Designing a minibinder against ribosomal protein bL9

The target is large ribosomal subunit protein bL9 from Francisella tularensis subsp. mediasiatica.

Target sequence: MQVILKEKVENLGVLGDIVNVKPGYARNFLIPFGKAVQATQANIKAFEAQKAELEKAEKARFEAAVAVADAIKDKVYTIAAQAGEGGKLFGSVGTAEVAEAVSNQSGKKIEKSQVRMPEGVIRSIGEFELTVHVYTDVDADIKVNVVAAEA

Starting binder: SPPMTADEGFDVYEEYEEKGGYAAAVREVLRRMVERGHLTEEDAEDLYDVYKEDQNGFLEFIKVMLSEEFLNQ

The predicted pose of the binder on its target:
């Protein structure tokens, strides 16, 4: 199926690109959420009339995402967790705990699905480097400092 | 059956990613979406082919497709 992108789409293309996609991808994600339309002659014409407005909306989304990334990046977010012998956590610190800490300490809403933990959940005290995926091509590097909570 | 929520979808993703790796997690989330009536099996295969190597795209897909706003329409 050939579609015209109405916004930037992760690993697919940018606004205005005409791309071939699997039909199930188009009908369950791209089309219903306004990210693309089928590349019919009528829709190409409608896209050209709408292009300037779509570009303005895309720029606004990108700039908002950069502002969020700038607000959270290059900071250290402290999380207290119960730890035992040798600094091993009784539980773990995962994406939910990191998202909550970043949200509370930065004032920006970060969801657990945006947190990338390439080495898996944190199971010990220490400093850890993580990435928050804010928007397509907009990531923020952060540090998490897991400290022992006192009983 | 009640529809699958975005939180449930992400929790299933995390559980299966930890034990079976990224592609296995994608497969299981999509399989459950078929069971819950969100997708046909044919469409799930299309989505697997797209997302098996696109973590950022897949996590956005879960968030958007299973959003409370979409499900209530």
């Amino acid at each position: 199926m050939q579609v015209i992108l109405k916004e930037k789409v992760e690993n697919l293309g940018v606004l205005g690109d005409i791309v071939n996609v699997k039909p199930g991808y188009a009908r369950n994600f791209l089309i219903p959420f306004g990210k693309a339309v089928q590349a019919t002659q009528a829709n190409i014409k409608a896209f050209e009339a709408q292009k300037a407005e779509l570009e303005k909306a895309e720029k606004a989304r990108f700039e908002a995402a950069v502002a969020v990334a700038d607000a959270i990046k290059d900071k250290v977010y402290t999380i207290a967790a119960q730890a035992g012998e040798g600094g091993k956590l009784f539980g773990s610190v995962g994406t939910a705990e990191v998202a909550e800490a970043v949200s509370n300490q930065s004032g920006k809403k970060i969801e657990k699905s945006q947190v990338r933990m390439p080495e898996g959940v944190i199971r010990s005290i220490g400093e850890f480097e993580l990435t928050v995926h804010v928007y397509t091509d907009v990531d923020a590097d952060i540090k998490v400092n897991v400290v022992a909570a006192e009983a | 059956s009640p529809p699958m929520t975005a939180d449930e979808g992400f929790d299933v993703y995390e559980e299966y990613e930890e034990k079976g790796g990224y592609a296995a997690a994608v497969r299981e989330v999509l399989r459950r979406m078929v069971e819950r009536g969100h997708l046909t099996e044919e469409d799930a295969e299309d989505l697997y082919d797209v997302y098996k190597e696109d973590q950022n795209g897949f996590l956005e897909f879960i968030k958007v497709m299973l959003s409370e706003e979409f499900l209530n329409q």

Every structure and binding effect here is computed rather than measured, so treat each as a plausible guess.

In round 1, D54N likely leaves predicted binding neither tighter nor looser than that of the starting design, our initial baseline. The binder's loop residue D54 hydrogen bonds to target N11 but sits near the negative target E10. Asparagine keeps the bond and removes the like-charge pairing, which apparently costs little to begin with. Only improvements are carried forward, so D54 stays.

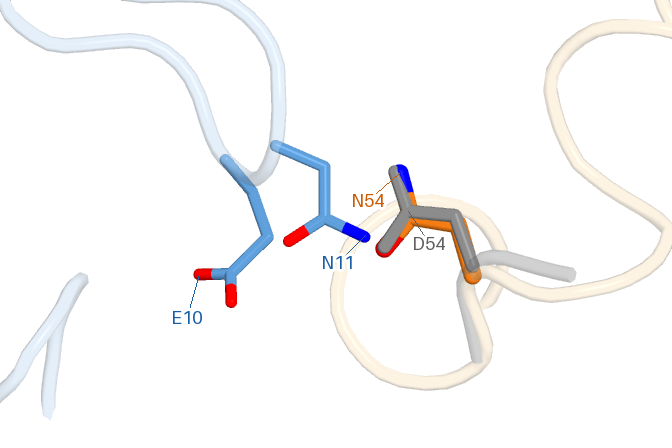
D54N beside target E10 and N11, with the old side chain in gray, the new one in orange and target residues in blue. The close-ups each come from a single predicted structure, whose polar contacts are dashed; some don't hold up in repeat predictions, and the text doesn't count them.

In round 2, binding with L47R is predicted to be severely impaired. L47, in the binder's helix 3, rests against target Y25. With arginine there, the binder cannot be placed reliably, so there are no new contacts to read. A long, charged side chain probably fits poorly where leucine gives the ring a nonpolar partner.

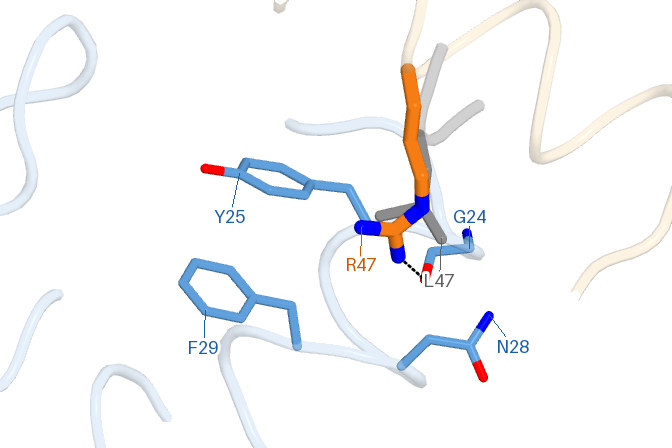
L47R with target G24, Y25, N28 and F29.

Round 3's N56Y variant trails the baseline by a wide margin in predicted binding. N56, in binder helix 4, hydrogen bonds to target E10 and R116 and lies against target H133. Tyrosine still touches these residues but loses the hydrogen bonds, suggesting that bulk cannot substitute for a small, well-placed amide.

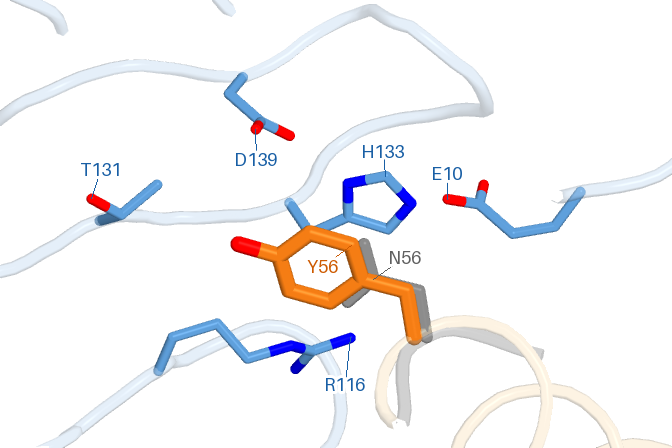
N56Y among target E10, R116 and H133.

Round 4, E14R+Q55E, is expected to make a looser binder. In binder helix 1, E14 hydrogen bonds to target T95, whereas arginine only grazes target T95 and V115. In helix 4, Q55 brushes target R116, and glutamate finds no lasting contact despite its complementary charge. The lost hydrogen bond is a plausible cause, but neither replacement is tested alone.

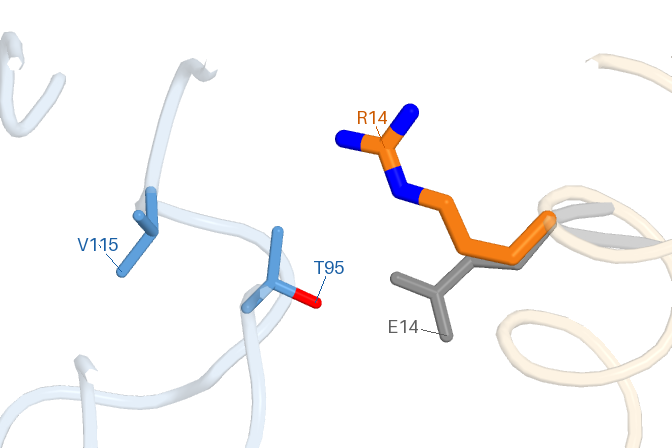
E14R near target T95 and V115.

In round 5, modelled binding with F70L is preserved. F70, in binder helix 5, leans on target F33, and leucine does the same. A sizeable aliphatic side chain seems able to stand in for the ring, but it offers no clear gain and the baseline keeps F70.

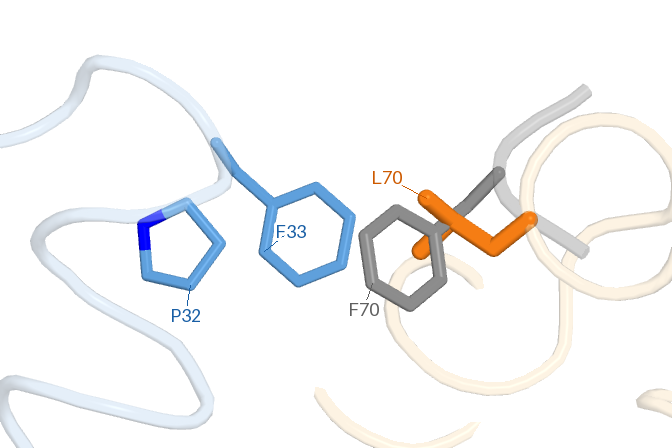
F70L next to target P32 and F33.

Round 6's N56K variant falls far behind the baseline in computed binding. Lysine reaches target D139 for a salt bridge but gives up asparagine's hydrogen bonds to target E10 and R116. Binder E60 also loses contact with target F29. The new charge pair appears to be a poor trade for the original polar network.

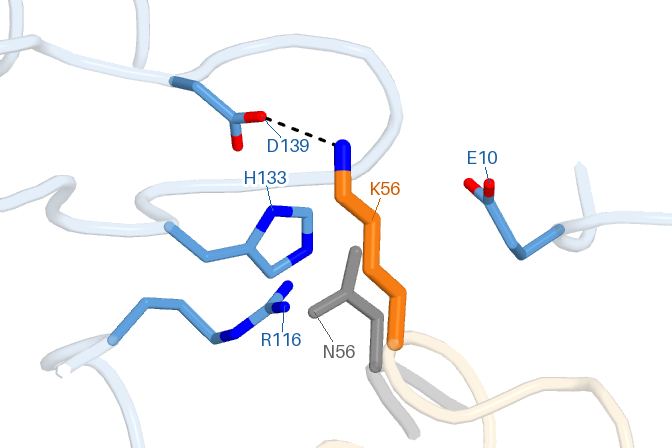
N56K with target E10, R116, H133 and D139.

Round 7, L59R, is predicted to loosen binding. L59, in binder helix 4, makes only glancing contact with target S113 and R116. Arginine puts a positive charge beside that same R116, and the repulsion probably outweighs a new contact between binder K63 and target E111. Even a peripheral position has to suit the charges around it.

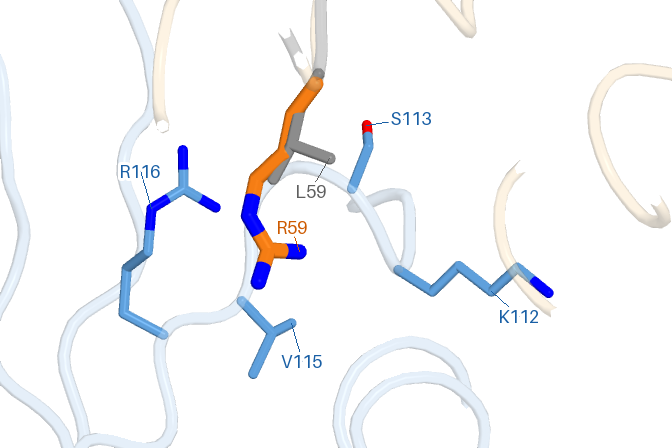
L59R near target K112, S113, V115 and R116.

In round 8, binding with D46S+E60K is predicted to be badly impaired. D46, in binder helix 3, lies against target K22 and hydrogen bonds to the backbone of target G24. E60, in helix 4, contacts target F29 and forms a salt bridge with target K35. The variant has no trustworthy bound arrangement. Removing one negative charge and reversing another near target lysines could explain that, though the blame cannot be divided.

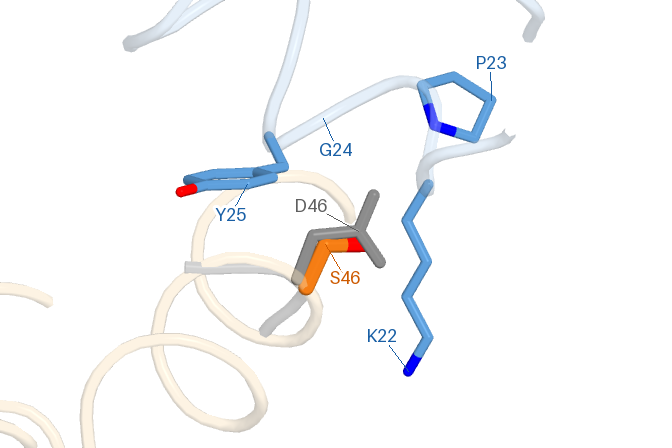
D46S alongside target K22, P23, G24 and Y25.

Round 9's G57D variant lags far behind the baseline in predicted binding. G57, in binder helix 4, just skims target E10. Aspartate adds a side chain where there was none and brings its negative charge close to that glutamate. Repulsion, perhaps with crowding, is the likely problem.

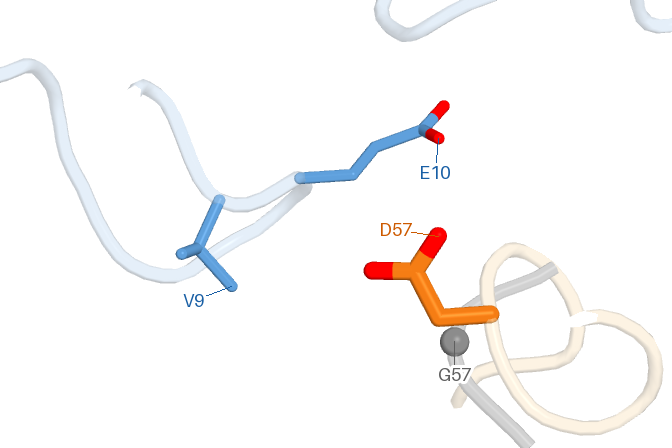
G57D beside target V9 and E10.

Round 10, N56S+M65K, is expected to give a looser binder. Serine keeps the hydrogen bond to target R116 and the contact with target H133 but no longer engages target E10. Farther along binder helix 4, M65 touches target N28 and F33, while lysine hydrogen bonds to N28 and leaves F33. Binder L47 and F61 gain contacts with target G24 and N28, respectively. The losses seem to outweigh the gains, but either replacement could be responsible.

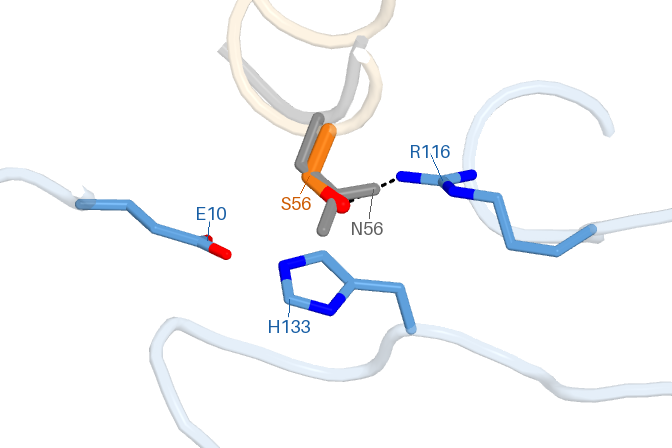
N56S with target E10, R116 and H133.

In round 11, predicted binding with D11E+E69D is essentially unchanged. D11, in binder helix 1, forms a salt bridge with target K112, which glutamate scarcely contacts. Position 69, in helix 5, has no consistent target partner with either acid. This salt bridge may therefore contribute little. Neither replacement is kept.

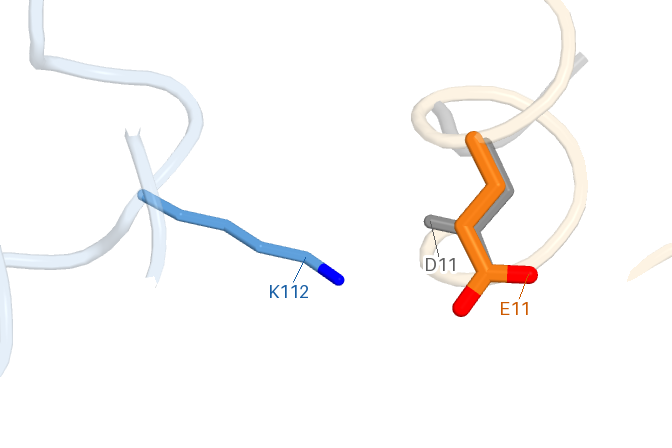
D11E near target K112.

Round 12's L39H variant trails the baseline in modelled binding. The binder's loop residue L39 nestles against target N28, whereas histidine hardly meets it. Binder E60 also loses its contact with target F29 and its salt bridge with target K35, so the flatter, more polar side chain may alter how the binder sits.

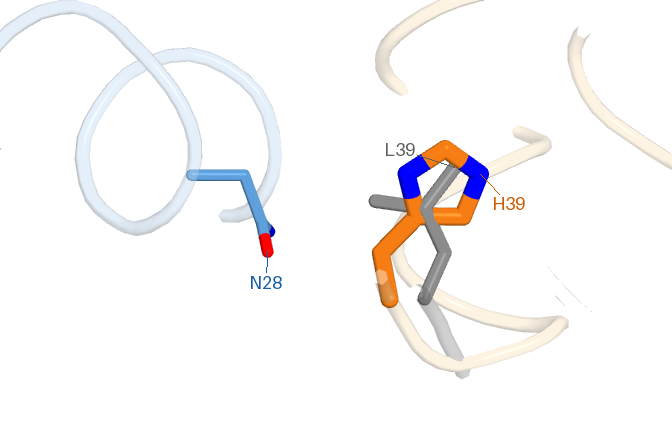
L39H next to target N28.

Round 13, V50I, is predicted to make the binder looser. Both valine and isoleucine at this helix 3 position sit against target Y25, so the contacts do not explain the drop. There may simply be too little room for the extra carbon.

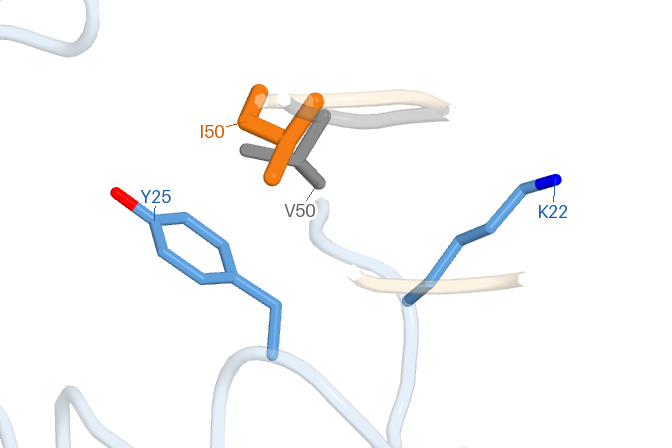
V50I with target K22 and Y25.

In round 14, binding with M65R is predicted to improve. Arginine retains methionine's contact with target F33 and hydrogen bonds to target N28. Binder L47 also comes against that asparagine, while binder D43 loses some close packing with target R27 and N28 but keeps its polar bonds to them.

Arginine seems long enough to serve an aromatic and a polar neighbor at once. The lysine in round 10 makes the hydrogen bond without the ring contact, although N56S clouds that comparison. M65R is carried forward as the new baseline.

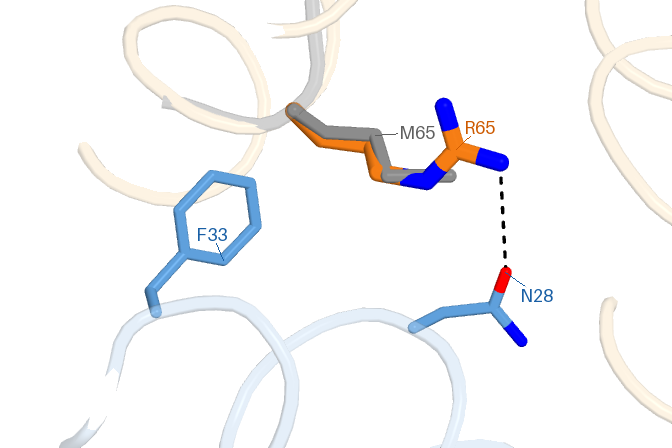
M65R with target N28 and F33.

Round 15's Y51F+V64L variant surpasses the M65R baseline in predicted binding. In binder helix 3, Y51 touches target Y25, and phenylalanine, lacking the hydroxyl, meets target F29 as well. In helix 4, V64 contacts target F29 and F33, while leucine keeps only F33. Elsewhere, binder D54 lets go of target N11, and binder N56 sits less snugly against target E10 while still hydrogen bonding to it.

The pair may cover the target's aromatic surface better, with binder F51 taking over at target F29, but neither replacement can be credited alone. Both join the baseline.

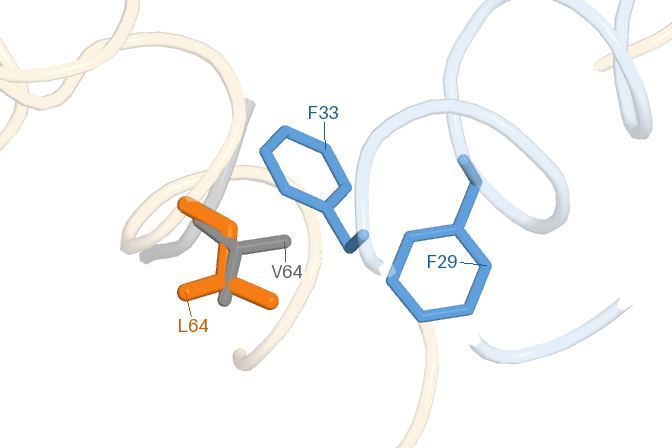
V64L beside target F29 and F33.

Round 16, D46E, is expected to make the binder neither tighter nor looser. Glutamate keeps the contact with target K22 and the hydrogen bond to the backbone of target G24, though it fits less closely against that glycine. Binder D49 also loses some packing with target K22. Retaining the charge and the bond seems sufficient, and the baseline keeps D46.

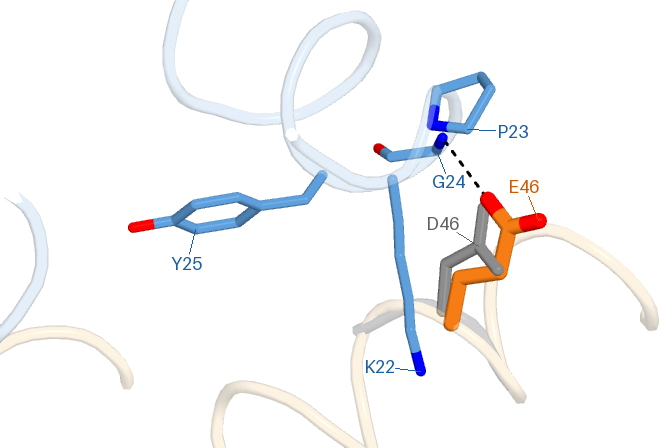
D46E alongside target K22, P23, G24 and Y25.

In round 17, predicted binding with F70V is impaired. Valine still touches target F33, but binder F61 loses contact with target N28. Since leucine is tolerated here in round 5, the trouble is probably valine's shorter reach or its beta branching, which suits helices less well. F70 stays.

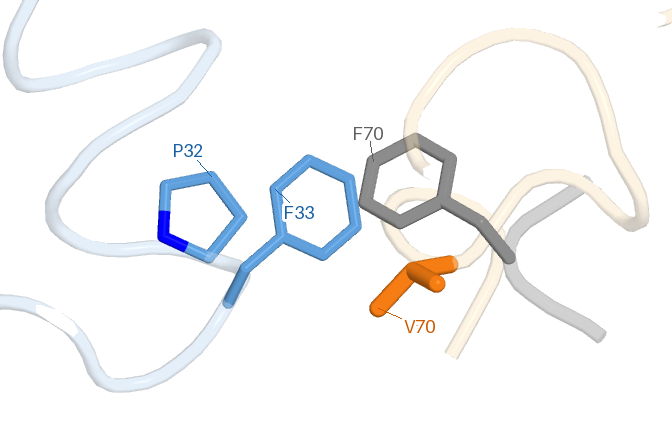
F70V next to target P32 and F33.

The best design overall is M65R+Y51F+V64L, which has a confidently modelled interface and is predicted to bind far better than the starting design.

Final binder: SPPMTADEGFDVYEEYEEKGGYAAAVREVLRRMVERGHLTEEDAEDLYDVFKEDQNGFLEFIKLRLSEEFLNQ

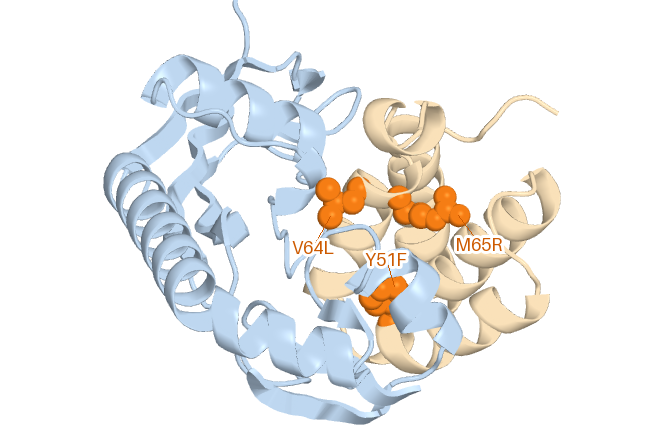
The final complex, with the target in pale blue, the binder in pale orange and the side chains of binder F51, L64 and R65 as orange spheres.

For this target, the predictions favor well-fitted, mostly nonpolar coverage of its aromatic residues Y25, F29 and F33. Binder L47, V50 and F51 meet the tyrosine, F51 and F61 meet target F29, and L64, R65 and F70 gather around target F33. Size matters within this patch: binder position 50 prefers valine to isoleucine, and position 70 accepts phenylalanine or leucine but does worse with valine. Beside target N28, the favored binder residues are leucine at 39 and an arginine at 65 that can hydrogen bond while keeping its aromatic contact.

Around that patch, the predictions favor asparagine at binder position 56, linking target E10 and R116. The best design also keeps binder D43, D49 and E60 paired with target R27, K22 and K35, respectively, along with an acid at 46 for the target backbone and E14 for target T95. The changes to avoid are a positive charge at binder position 47, new like charges at 57 or 59, and trading the hydrogen bonds of binder N56 for bulk or a different charge pair.